Interviewer: What is the target?

Designer: A GAF domain-containing protein from Candidatus Marsarchaeota group 2, possibly just one domain of it. No binding measurements enter this discussion; every structure and effect is a prediction.

Interviewer: We start with an 86-residue minibinder.

Target: MTNLDSVRVDEELESILNRGGGNLMQSVVEHLRRRYPKYSWIGIYMLEGGTLVLRAWSGSRPTEHTKIPVGVGICGLAARTAETVIVDDVSKDPRYLACFPETKSEIVVPIIRDGKVLGEIDIDGEEVGAYNSADKAFLEALARRLSRMV

Starting binder: EAKKYEVEDYTAYVYNEKKTGNKYAVINNKDLRIEVLIEGDTATVFVLDAKSKHASIFKRFTFKSSEYDEIEIYKKAIELSLEAIK

Where is the site?

Designer: Mostly on target loops, around E64 and H65, G71 to G73, and D93 to C99. A strand adds P69, and a helix adds L77, R80 and T81. The binder meets these with its strands and connecting loops. Each round edits the parent, the best design so far.

Interviewer: Round one changes E to R at position 17. What happens?

Designer: This strand glutamate lies against the target's L77 and forms a salt bridge with R80. The predicted effect is strongly negative, and no reliable pose emerges. Replacing an attraction with two facing positive charges probably explains it.

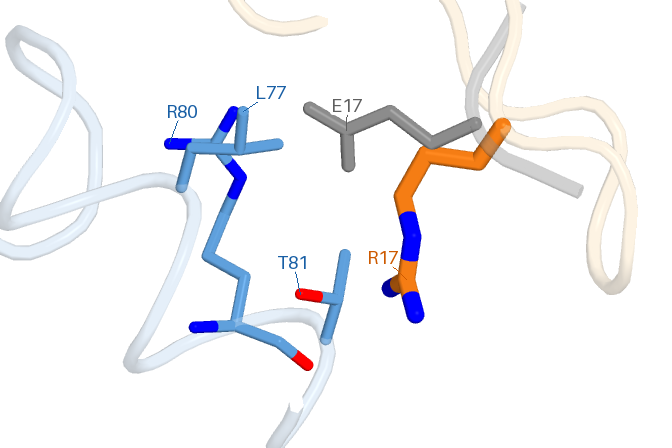
E17R overlaid on the parent's pose near L77, R80 and T81, with the old side chain gray, the new one orange and target residues blue. Each close-up shows one of several predicted models, with close polar atoms joined by dashes; a bond that most other predictions lack is treated as absent in the text.

Interviewer: What about F to Y at position 46?

Designer: The ring, on a strand, covers the target's P69, G71 and V72. By the model, the variant is more likely to bind, and it becomes the parent. Tyrosine touches the same residues, so the contacts don't explain the gain.

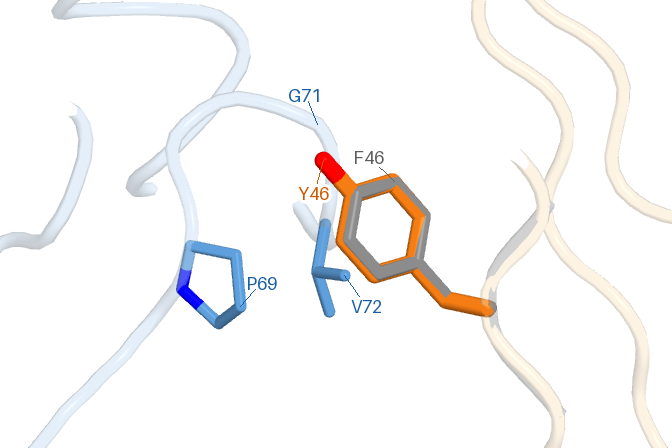
F46Y beside the target's P69, G71 and V72.

Interviewer: Next come N to E at 28, E to Q at 35 and H to P at 54.

Designer: N28 has no lasting target contact. E35, on a strand, touches the target's V72 and hydrogen-bonds to the G73 backbone, while loop residue H54 bonds to the C99 backbone. The predicted effect is negative. Q35 keeps its bond but leaves V72, and P54 rests on E64 and C99. Proline cannot donate histidine's hydrogen bond, though any of these edits could be responsible.

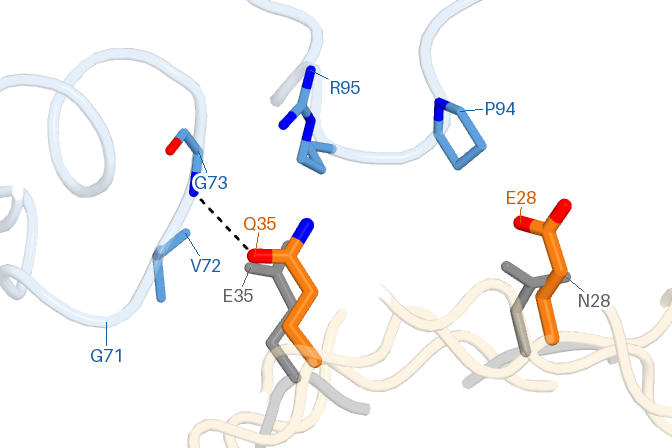
E35Q and N28E with the target's G71 to G73, P94 and R95.

Interviewer: And E to P at 17, L to I at 37 and A to V at 55?

Designer: E17 pairs with the target's R80, L37 touches G71 and R80, and A55 makes a backbone hydrogen bond to H65. This variant is far less likely to bind, by the model, with no dependable placement. Proline removes the charge and may distort the strand, but its share is unclear.

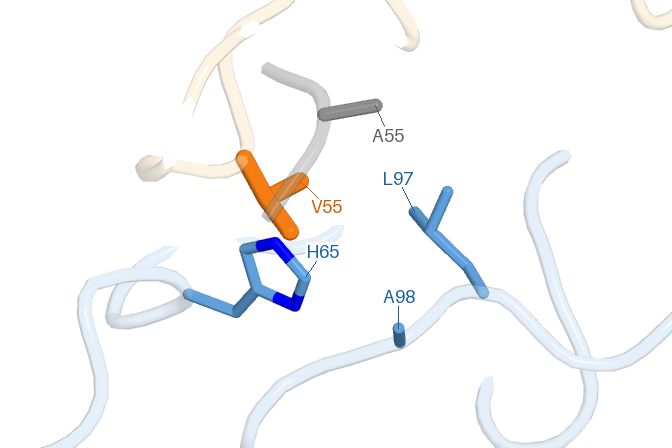
A55V overlaid on the parent's pose near the target's H65, L97 and A98.

Interviewer: How does Y to F at 13 fare?

Designer: Y13 sits on a strand against the target's P94. The prediction is essentially unchanged, so the parent stays. Phenylalanine keeps that contact, suggesting the hydroxyl is dispensable.

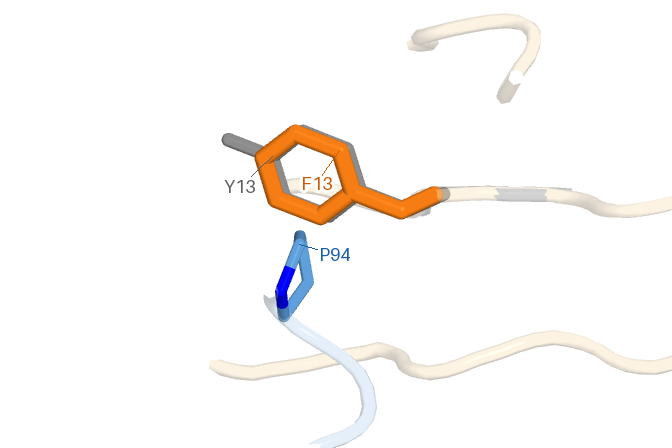
Y13F beside the target's P94.

Interviewer: Take E to D at 17, H to F at 54 and I to F at 57.

Designer: The original residues meet the target's L77 and R80, C99, and P69, respectively. The model makes binding less likely. D17 only grazes T81, F54 settles against H65, and F57 loses steady contact. Aspartate may be too short for the R80 bridge, although the loop edits could also contribute.

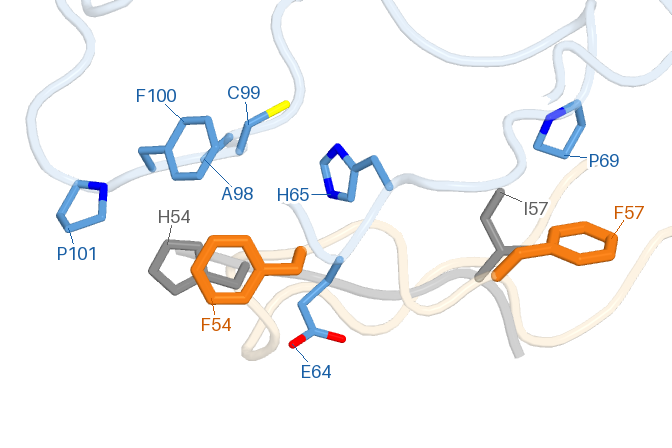
H54F and I57F with the target's E64, H65, P69 and A98 to P101.

Interviewer: What of Y to I at 15, L to G at 37 and K to A at 53?

Designer: Y15 leans on the target's R95, L37 meets G71 and R80, and K53 brushes A98 and C99. The predicted effect is heavily negative, leaving the pose uncertain. Shrinking two strand side chains plausibly strips away packing, and glycine may loosen the sheet.

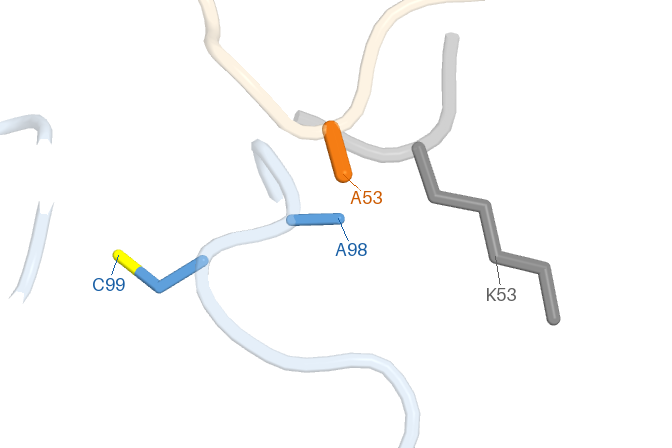
K53A overlaid on the parent's pose near the target's A98 and C99.

Interviewer: Now K to E at 19, Y to F at 46 and I to E at 57.

Designer: In this parent, loop residue K19 bonds to the target's T81 backbone and pairs with E83. Y46 covers P69, G71 and V72, and I57 touches P69. By the model, binding becomes much less likely. E19 turns to L77 and R95, F46 keeps its contacts, and E57 leaves P69. Repulsion from E83 may contribute, alongside undoing the favorable tyrosine edit.

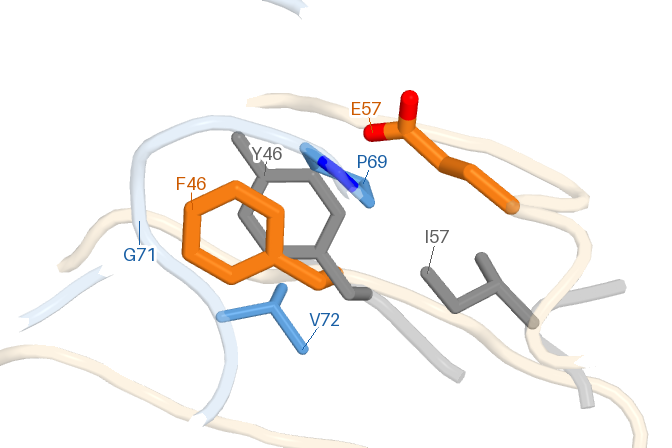
Y46F and I57E near the target's P69, G71 and V72.

Interviewer: What follows from K to R at 23, Y to W at 24 and L to F at 48?

Designer: All are strand positions. K23 has no regular target partner, Y24 bonds to the target's G73 backbone and touches R95, and L48 meets L97. The predicted effect is positive, and all three edits carry forward. W24 trades the hydrogen bond for packing across G73, L77 and R95, F48 reaches both V72 and L97, and R23 still has no steady partner. Broader aromatic coverage is a likely reason, but no single edit can claim the gain.

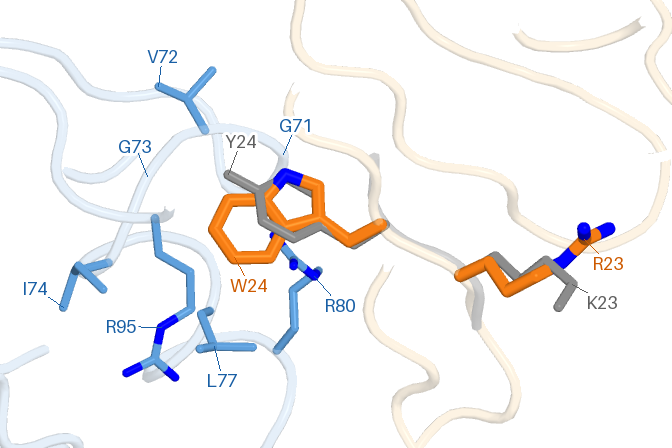
Y24W and K23R with the target's G71 to I74, L77, R80 and R95.

Interviewer: And E to Q at 35 by itself?

Designer: E35 still touches the target's V72 and bonds to G73. The edit leaves the design less likely to bind, by the model. Q35 retains the bond but loses V72, and the binder's R33 loses its hydrogen bonds to the backbone of the target's P94, R95 and Y96. Glutamate's charge may help position that arginine.

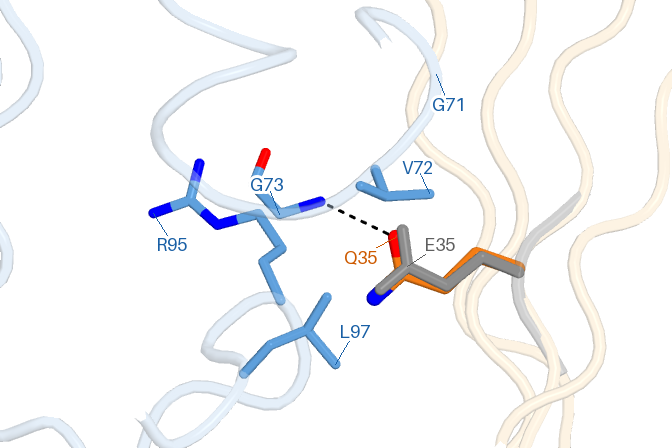
E35Q near the target's G71 to G73, R95 and L97.

Interviewer: Consider Y to W at 13, Y to L at 15 and Y to M at 46.

Designer: These tyrosines cover the target's P94, R95, and the P69, G71 and V72 patch, respectively. A large negative effect is predicted. W13 spans P94 and R95, but L15 moves to L77 and M46 loses G71. Flat rings may suit positions 15 and 46 better than flexible aliphatic chains.

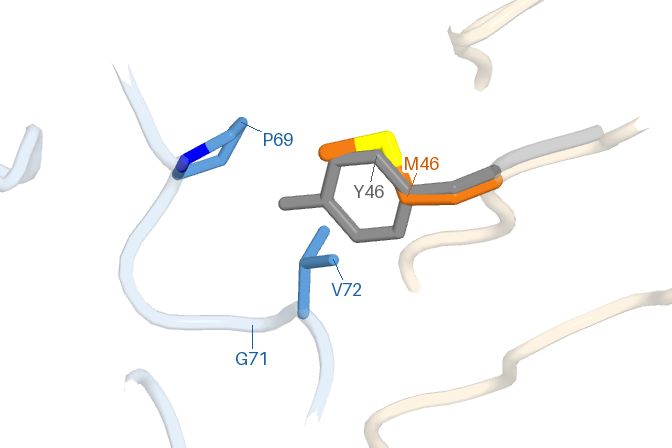
Y46M beside the target's P69, G71 and V72.

Interviewer: What does F to Q at 58 do?

Designer: This strand residue makes no consistent target contact. The predicted effect is neutral, and the edit is not kept. Glutamine also stays clear, which probably explains the tolerance.

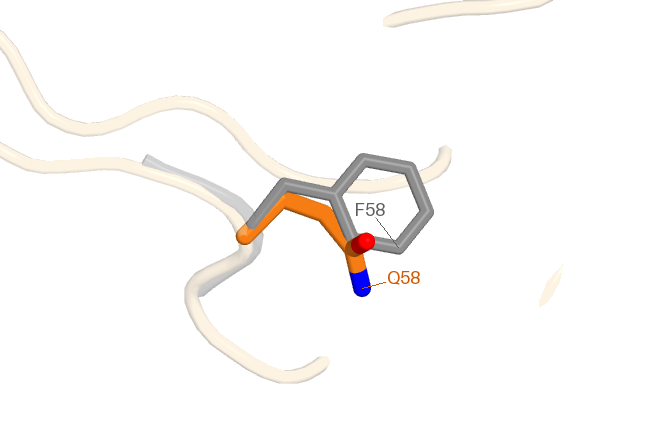
F58Q, with no target residue close enough to draw.

Interviewer: How about Y to N at 13, R to K at 33 and Y to F at 46?

Designer: Y13 touches the target's P94, and Y46 covers P69, G71 and V72. R33, on a strand, bonds to the backbone from P94 to Y96 and rests on L97. Binding is far less likely, by the model, and no convincing pose forms. Lysine keeps the charge but lacks arginine's broad array of donors, one possible cause among three.

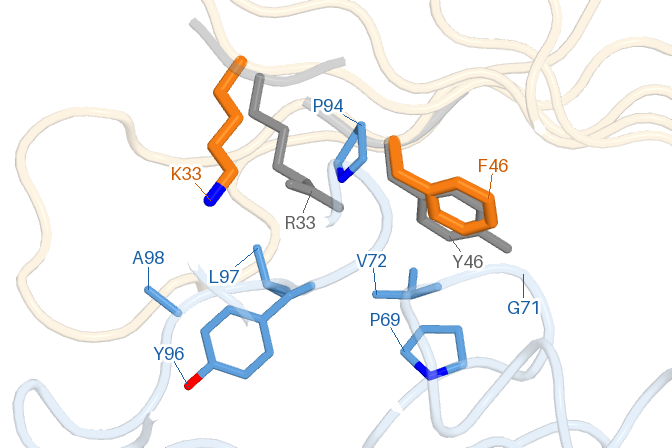
Y46F and R33K overlaid on the parent's pose near the target's P69, G71, V72, P94 and Y96 to A98.

Interviewer: And K to G at 53?

Designer: This loop lysine only skims the target's A98 and C99. The model finds binding about as likely, so the parent stands. Glycine still grazes A98, and the side chain seems to add little.

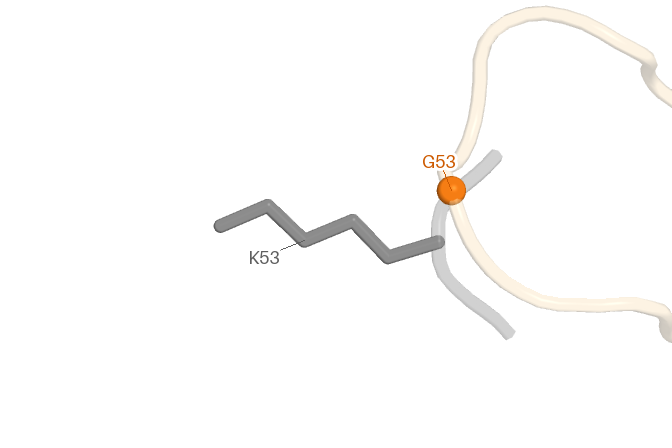
K53G, with no target residue close enough to draw.

Interviewer: Next, E to P at 17, R to E at 33 and A to E at 55.

Designer: E17 pairs with the target's R80, R33 holds the P94 to Y96 backbone, and A55 bonds to H65. The predicted effect is sharply negative, with no trustworthy pose. The salt bridge cannot form, and E33 cannot donate bonds to backbone carbonyls; either loss could matter.

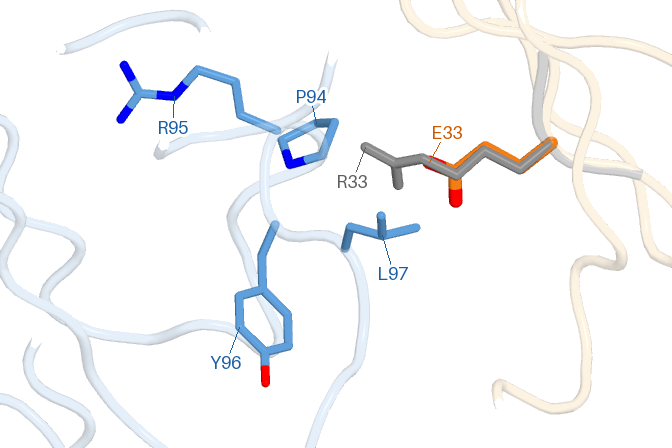
R33E overlaid on the parent's pose near the target's P94 to L97.

Interviewer: What about H to S at 54?

Designer: In this parent, H54 lies against the target's E64. The prediction hardly moves, and the edit is set aside. Serine lightly touches E64 and H65, while the binder's A55 loses its bond to H65 and its T20 gains contact with T81. This edge appears forgiving.

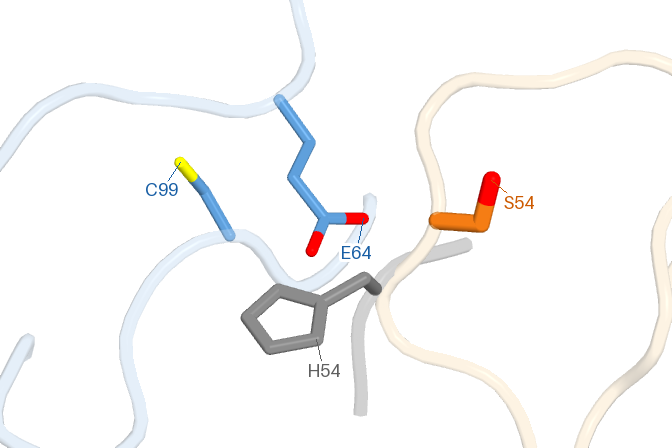
H54S near the target's E64 and C99.

Interviewer: And Y to R at 13, F to L at 48 and I to L at 57?

Designer: They start on the target's P94, on V72 and L97, and on P69, respectively. The model rates this variant less likely to bind. R13 still meets P94, but L48 loses V72 and L57 scarcely reaches P69. Thinner hydrophobic packing may be the cost.

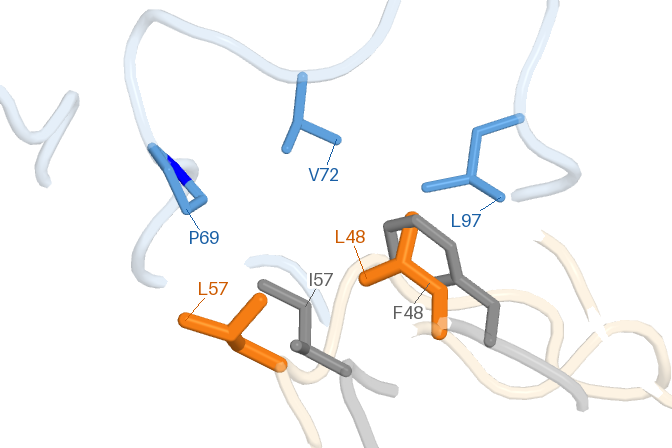
F48L and I57L near the target's P69, V72 and L97.

Interviewer: Which design is best overall?

Designer: The round nine design, carrying K23R, Y24W, F46Y and L48F. By the model, it is more likely to bind than the start, and its interface is confidently predicted.

Its sequence is: EAKKYEVEDYTAYVYNEKKTGNRWAVINNKDLRIEVLIEGDTATVYVFDAKSKHASIFKRFTFKSSEYDEIEIYKKAIELSLEAIK

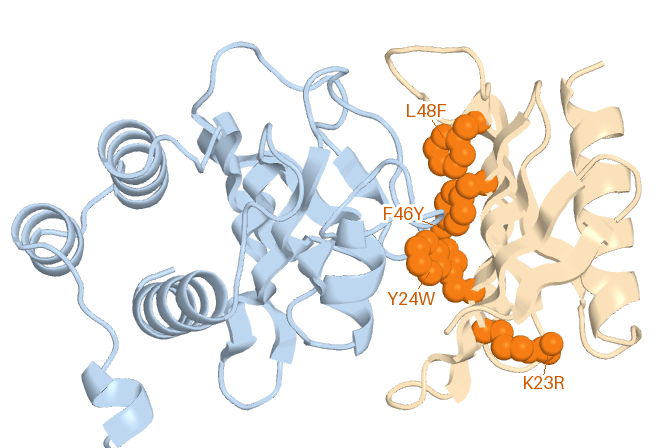
The final complex, with the target pale blue, the binder pale orange and side chains that differ from the start as orange spheres.

Interviewer: So what does this target want from a binder?

Designer: The predictions favor aromatic coverage with precise polar contacts. Single edits support glutamate at binder position 17 facing the target's R80, glutamate at 35 by V72 and G73, and tyrosine at 46 over P69, G71 and V72. Tyrosine or phenylalanine serves at 13, against P94.

Grouped edits suggest, less firmly, W24 across G73, L77 and R95, F48 over V72 and L97, and R33 bonding to the P94 to Y96 backbone. They also favor keeping the binder's Y15, K19, L37 and I57. Positions 53, 54 and 58 tolerate the single substitutions tried. The predictions argue against reversing interface charges, neutralizing E35, shrinking the packing side chains or putting proline into a contact strand.